Researcher: The target is a Burkholderiales protein annotated as "Pathogenicity locus", possibly just one domain of it: MPDLMSHASSTASPRFADAERRHLLKTPGLGPIVIERLEAAGISSMATLHRLGVETVVCALCTPGTNLAWRNRRNALQQALTSYLHRSGA

The starting binder is a nanobody: QVQLVESGGGLVQAGGSLRLSCAASGSLSFIISMGWYRQAPGKQRELVAAINSDGAIAYADSVKGRFTISRDNAKNTVYLQMNSLKPGDTAVYYCNLLQTARGTVSLYWGQGTQVTVSS

Predicted starting complex, target first:
Amino acid sequence: MPDLMSHASSTASPRFADAERRHLLKTPGLGPIVIERLEAAGISSMATLHRLGVETVVCALCTPGTNLAWRNRRNALQQALTSYLHRSGA
Amino acid sequence: QVQLVESGGGLVQAGGSLRLSCAASGSLSFIISMGWYRQAPGKQRELVAAINSDGAIAYADSVKGRFTISRDNAKNTVYLQMNSLKPGDTAVYYCNLLQTARGTVSLYWGQGTQVTVSS
Repeated sequence: MPDLMSHASSTASPRFADAERRHLLKTPGLGPIVIERLEAAGISSMATLHRLGVETVVCALCTPGTNLAWRNRRNALQQALTSYLHRSGA
Repeated sequence: QVQLVESGGGLVQAGGSLRLSCAASGSLSFIISMGWYRQAPGKQRELVAAINSDGAIAYADSVKGRFTISRDNAKNTVYLQMNSLKPGDTAVYYCNLLQTARGTVSLYWGQGTQVTVSS
């Protein structure tokens, strides 16, 4: 039968592809926790992040008591998205 | 299909207050966040305030301390209490909603409500 390893109905936590995850982690200000929050919100690809727009997504990443950090996180996500699109646009 | 209806805009004197409401209806699922954005003529749309499913809130620096976002989960409605209004707050205010359903993340916008602050 076909390999269904990624199909298992237990795809409970979709994740960024390894290459995209590595790209995000190279960006100053983005760490594993931010990536996990994106994934928990259902955002697991750079294409989805681009489609929704960083400005609209950043509040989904906030935790109570950390409102001041959202602007730095927004800027970091935008930097990561812009550099990713330059790579794929070539 | 989700609809967002903003209400509560209008004309107000500087120093006054307004309360905006945004009611969501339609095919609602898991709401990730709801927020308020504004756009003045000749300017880009900017974040004003947003609240997520965990109750975390983000405010633009220009409104912090004057505006308060709140949410009524039973009514799928978000509010923006705007105090100490300034002429610079004059804009069309838009509500948005981010939700996930069956692994698809969708973004919806309201039609906007005008807020005009006169000096």

How does it sit on the target?

Modeller: Every structure and binding effect here comes from computation, not experiment. Numbering is sequential along each chain, with no antibody scheme.

The binder's CDR2 lies against target C59 and the C62 to P64 loop. CDR3 covers target G42, L52 and T56, while CDR1 reaches target A41 and A60. In the framework, Y37 hydrogen-bonds to the backbone of target E55, L47 rests against target W70, and D61 forms a salt bridge with target R71. This design is our first baseline.

Researcher: What does A50S+L98I do?

Modeller: It is predicted to be strongly deleterious. In the baseline, binder A50 meets target C59 and binder L98 meets target L52. The mutant has no reliable pose, so I can only infer that a hydroxyl or altered branching suits these nonpolar contacts poorly.

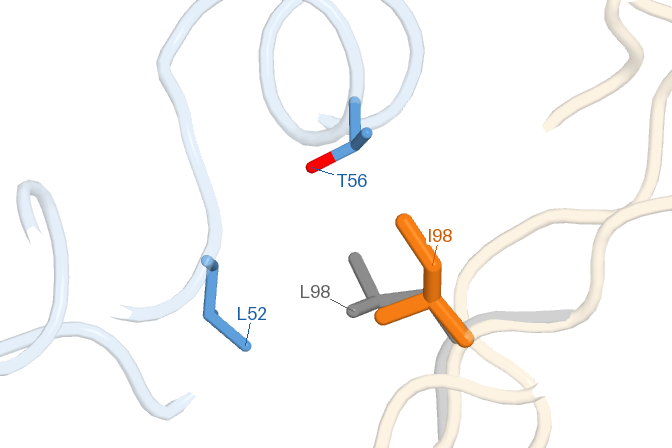
L98I overlaid on the baseline pose near target L52 and T56, with the old side chain gray, the new one orange and target residues blue. The close-ups each come from a single predicted structure, whose polar contacts are dashed; the text goes by what most predictions agree on, which may be fewer bonds.

Researcher: And N52G+D54S+A56V+L107Q?

Modeller: Predicted affinity is much lower, and the placement is uncertain. Binder N52 originally hydrogen-bonds to the backbone of target C59 and C62. Glycine has no side chain to do that, though the other substitutions may contribute.

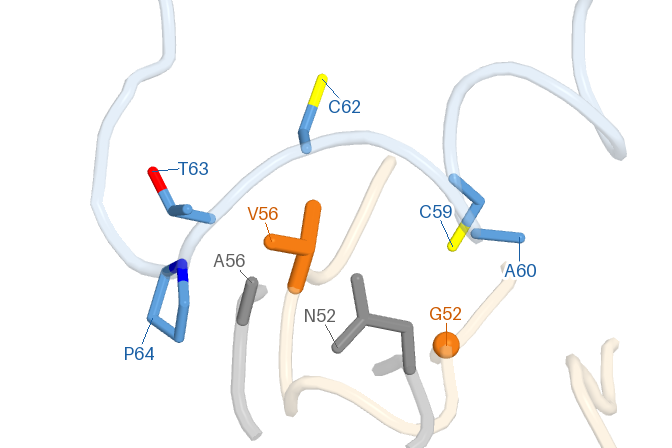
A56V and N52G beside target C59, C62, T63 and P64.

Researcher: What about N52W+A56W?

Modeller: The modelled interface deteriorates sharply, leaving no dependable pose. Binder A56 normally nestles against target C62, T63 and P64, where two tryptophans may be too bulky.

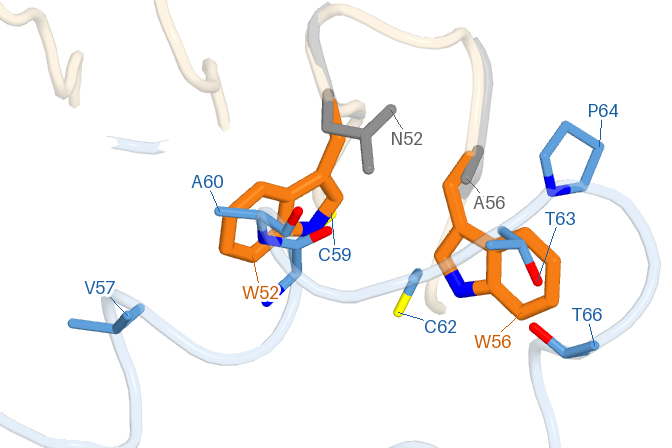
N52W and A56W overlaid on the baseline pose near target C59, C62 and P64.

Researcher: How does N52I+N96S+V105W+L107Y fare?

Modeller: Predicted affinity falls steeply. The new contacts are unresolved, but the mutant removes the amide of binder N52 and enlarges two side chains that meet target L52. Either could hurt.

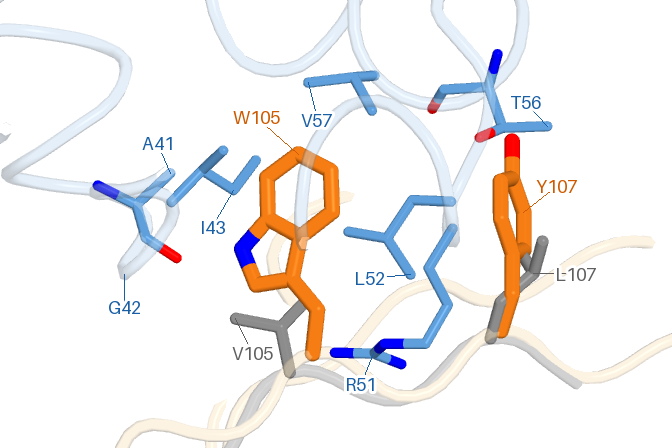
V105W and L107Y overlaid on the baseline pose near target G42, L52 and T56.

Researcher: And N96H+L98V?

Modeller: This pair is predicted to be highly deleterious, with no trustworthy placement. A shorter side chain at binder 98 might not reach target L52, and histidine might crowd target T56, which binder N96 only grazes.

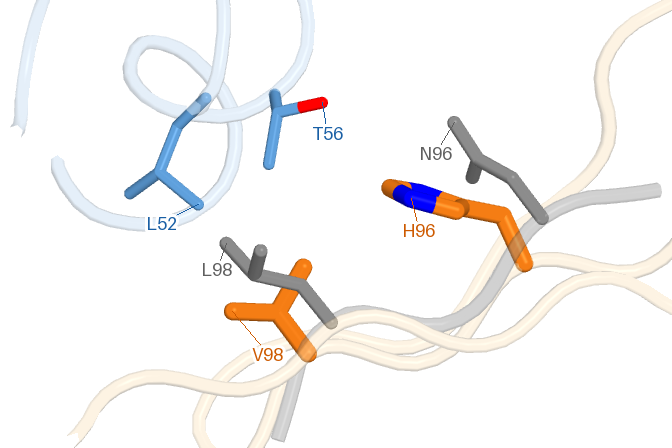
L98V and N96H beside target L52 and T56.

Researcher: What happens with I32F+V105L+L107T?

Modeller: The modelled interface deteriorates greatly. The original residues supply nonpolar contacts, binder I32 with target A41 and A60, and the other two around target L52. Their shapes may matter, but there is no clear pose to check.

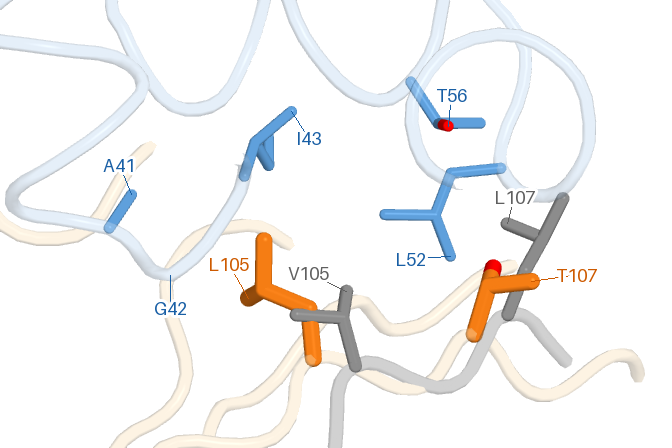
V105L and L107T near target G42, L52 and T56.

Researcher: What of I57S+Y59W+T100M?

Modeller: It is predicted to be neutral, so the baseline stays. Binder W59 lies against target N67 and hydrogen-bonds to it through its own backbone. Binder S57 loses a faint contact with that residue, and M100 only brushes target A40 to G42. The added bond brings no evident net gain.

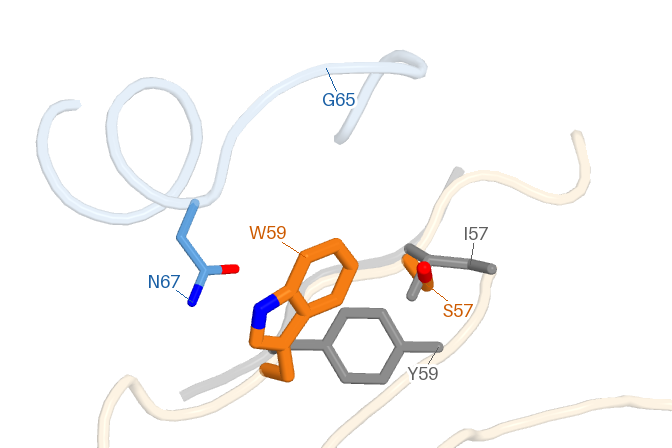
Y59W and I57S near target G65 and N67.

Researcher: And A56R+Y59L+L98I?

Modeller: Predicted affinity is far lower, without a settled pose. A long, charged arginine may not fit where alanine meets the target's C62 to P64 loop. L98I also recurs, again in company.

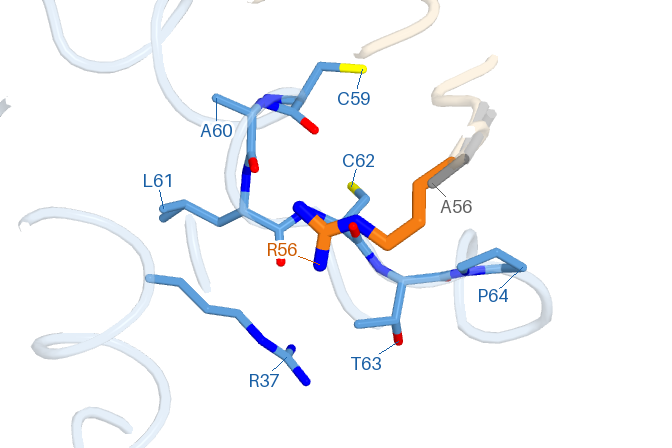
A56R overlaid on the baseline pose near target C62, T63 and P64.

Researcher: How about D54V+I57D+V105W+L107F?

Modeller: This is predicted to be severely deleterious, and the mutant cannot be placed reliably. Binder D54 and I57 hardly engage the target in the baseline, so I suspect the aromatic bulk near target L52, without excluding the shifted charge.

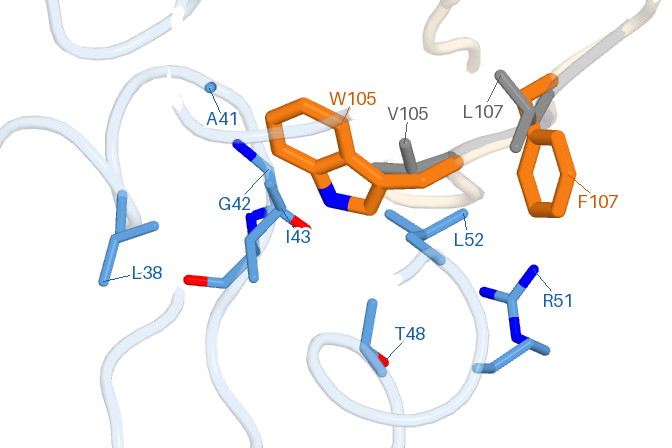
V105W and L107F overlaid on the baseline pose near target G42, R51 and L52.

Researcher: What does I32S+N52L+A56S+N96W give?

Modeller: Much lower predicted affinity, with uncertain geometry. Leucine is about asparagine's size but cannot make its side-chain hydrogen bonds, and serine at binder 32 offers less surface to target A41 and A60. Both are plausible costs.

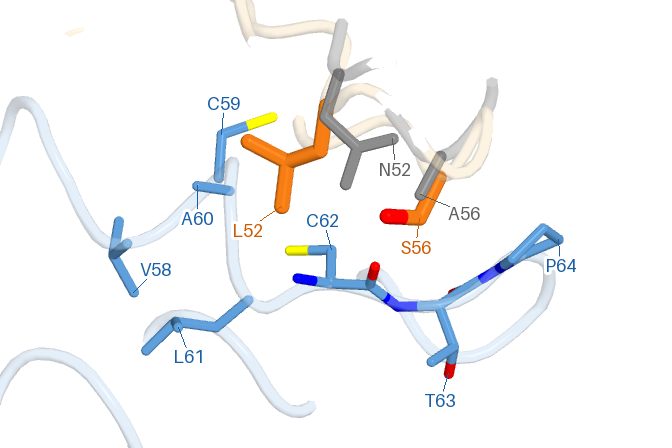
N52L and A56S overlaid on the baseline pose near target C59, C62 and P64.

Researcher: And S33D+A50S+L107N?

Modeller: The modelled interface deteriorates badly, and no firm pose emerges. All three raise polarity near target T56, C59 or L52, and burying polar groups without partners could be costly.

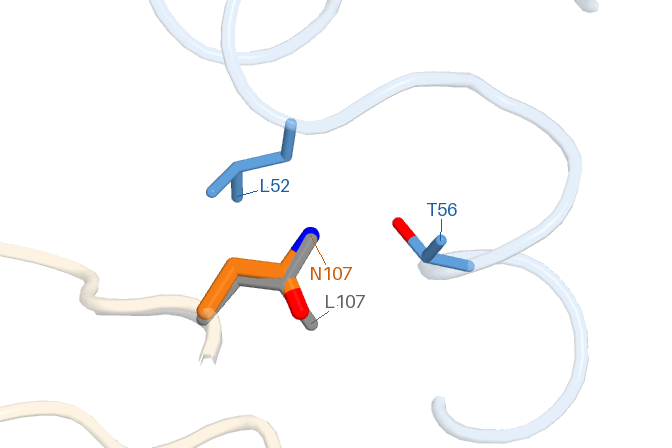
L107N overlaid on the baseline pose near target L52 and T56.

Researcher: What about N52F+A56F+Y59I+V105W?

Modeller: It is predicted to be strongly deleterious. Large rings replace compact residues facing target C62 and G42. Crowding is a reasonable guess, though the new contacts are unknown.

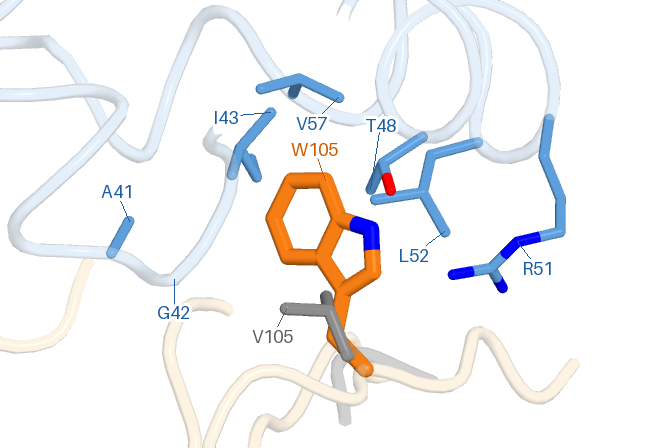
V105W overlaid on the baseline pose near target G42, I43 and L52.

Researcher: And N52Y+L107F?

Modeller: Predicted affinity drops a long way, with no credible pose. Tyrosine probably cannot reproduce asparagine's bonds to the target backbone, and phenylalanine may fit target L52 and T56 less well than leucine.

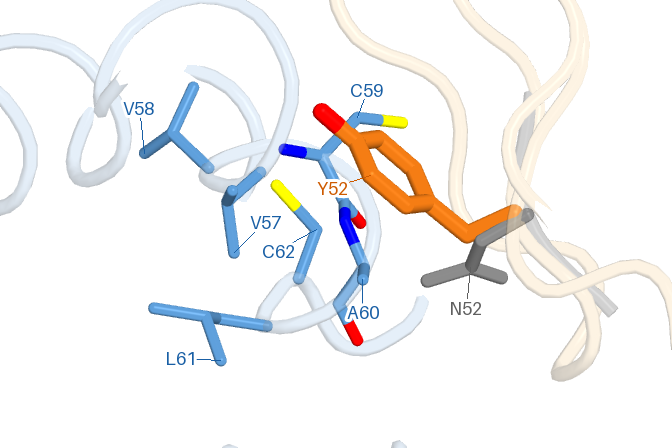
N52Y overlaid on the baseline pose near target C59, A60 and C62.

Researcher: How does S33V+D54M+A58V+V105A fare?

Modeller: The modelled interface improves, and this becomes the baseline. Binder S33 only grazed target T56, whereas V33 presses against target C59 and A60, a patch that plausibly suits a small hydrophobe. Binder V58 keeps the contact with target W70, and M54 still just brushes target P64.

Binder A105 gives up target L52 and a hydrogen bond to target R51, but stays against target G42 and adds a backbone-to-backbone bond there. Binder Y37 switches its bond from target E55 to T56, and binder N52 loses its packing against target C59. No single substitution can take the credit.

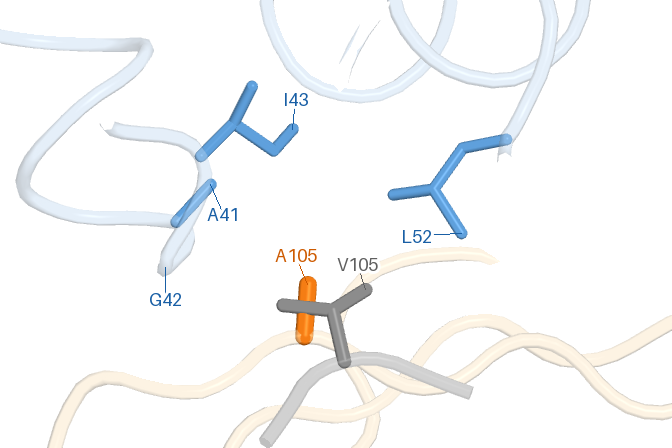
V105A beside target A41, G42, I43 and L52.

Researcher: What does I32L+T104E do from there?

Modeller: It is predicted to be beneficial, and both substitutions carry forward. Binder L32 keeps target A41 but leaves A60, while E104, like the threonine, only skims target G42. Binder N52 and T100 gain hydrogen bonds to the backbone of target A60 and A41, respectively, so the benefit may come from a small resettling.

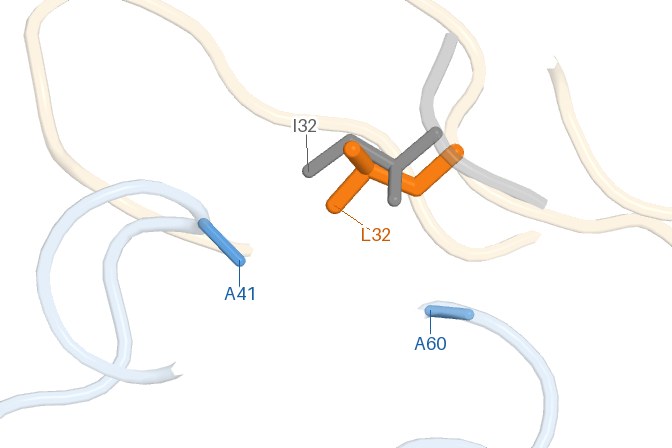
I32L near target A41 and A60.

Researcher: And L32Q+G55A+A105V?

Modeller: Predicted affinity is essentially unchanged, so the baseline holds. Binder Q32 trades packing for a hydrogen bond to the backbone of target A41, while binder T100 loses its own. Binder V105 regains target L52 but loses the bond to target G42, and binder A55 remains marginal at target P64. These exchanges may cancel.

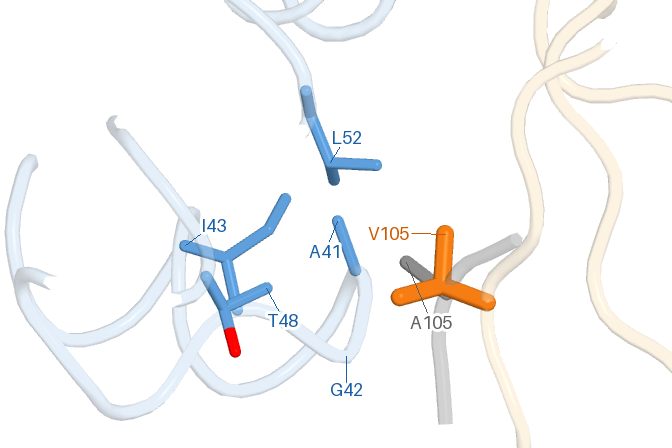
A105V near target G42, I43 and L52.

Researcher: What about S29G+Y59F+T100K?

Modeller: Predicted affinity is higher, making this the baseline. Where binder T100 bonded to the backbone of target A41, K100 bonds to that of A40 and lies along target A40, A41 and G42. Lysine's long nonpolar stem and polar tip may suit this helix end, although its effect is not isolated.

Binder 29 has no lasting contact either way, and F59 only grazes target W70. Among other shifts, binder V33 and L107 gain packing against target T56, binder L98 moves from target L52 to V57, and binder N52 loses its bond to target A60.

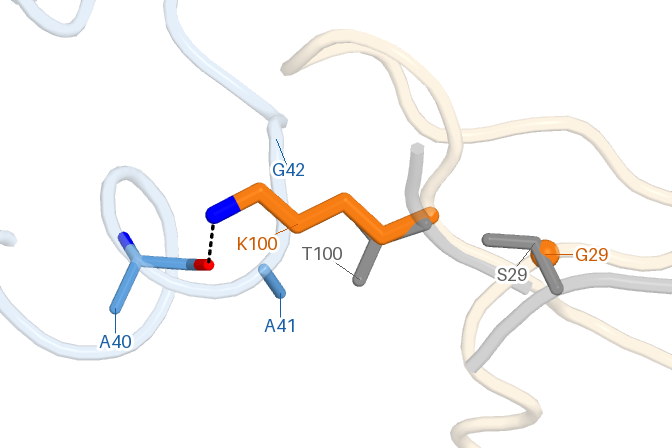
T100K and S29G, with target A40, A41 and G42.

Researcher: And L32I+N52K?

Modeller: The modelled interface deteriorates sharply, and the baseline stays. Binder I32 regains target A60, and K52 bonds to the backbone of target A60 and C62, instead of C59 and C62, while resting against both. However, binder Y37 loses its hydrogen bonds to target T56, and binder V33 loses its packing there. Lysine may be accommodated at the expense of that neighbouring patch.

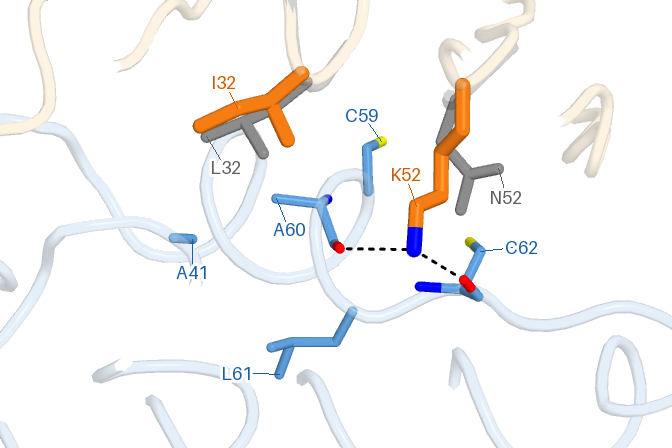
N52K and L32I near target A41, C59, A60 and C62.

Researcher: Which design is best overall?

Modeller: The one carrying I32L+S33V+D54M+A58V+Y59F+T100K+T104E+V105A together with S29G. Its predicted affinity is far higher than the starting design's, and its interface is modelled with confidence.

Its sequence is: QVQLVESGGGLVQAGGSLRLSCAASGSLGFILVMGWYRQAPGKQRELVAAINSMGAIVFADSVKGRFTISRDNAKNTVYLQMNSLKPGDTAVYYCNLLQKARGEASLYWGQGTQVTVSS

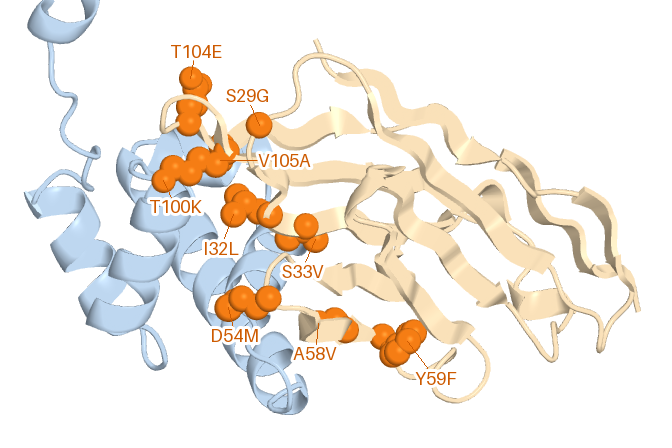
The final complex, with the target pale blue, the binder pale orange and side chains that differ from the start as orange spheres.

Researcher: So what does this target want from a binder?

Modeller: The predictions favor compact nonpolar side chains alongside hydrogen bonds to exposed target backbone. Binder V33, A50 and V58 surround target C59, binder A56 fits the C62 to P64 loop, and binder N52 bonds to the backbone of target C59 and C62. Leucines at binder 98 and 107 cover target L52, T56 and V57. At target A40 to G42, the favored combination is binder L32, a long hydrogen-bond donor in K100, and a small residue at 105. Binder Y37 and N96 bond to target T56, while framework L47 and D61 meet target W70 and R71, though the framework contacts are untested by substitution.

The predictions disfavor mutants that replace binder N52, L98 or L107, enlarge A50 or A56, or put anything bigger than valine at 105. Because the substitutions all come in combinations, these are inferred patterns rather than isolated effects.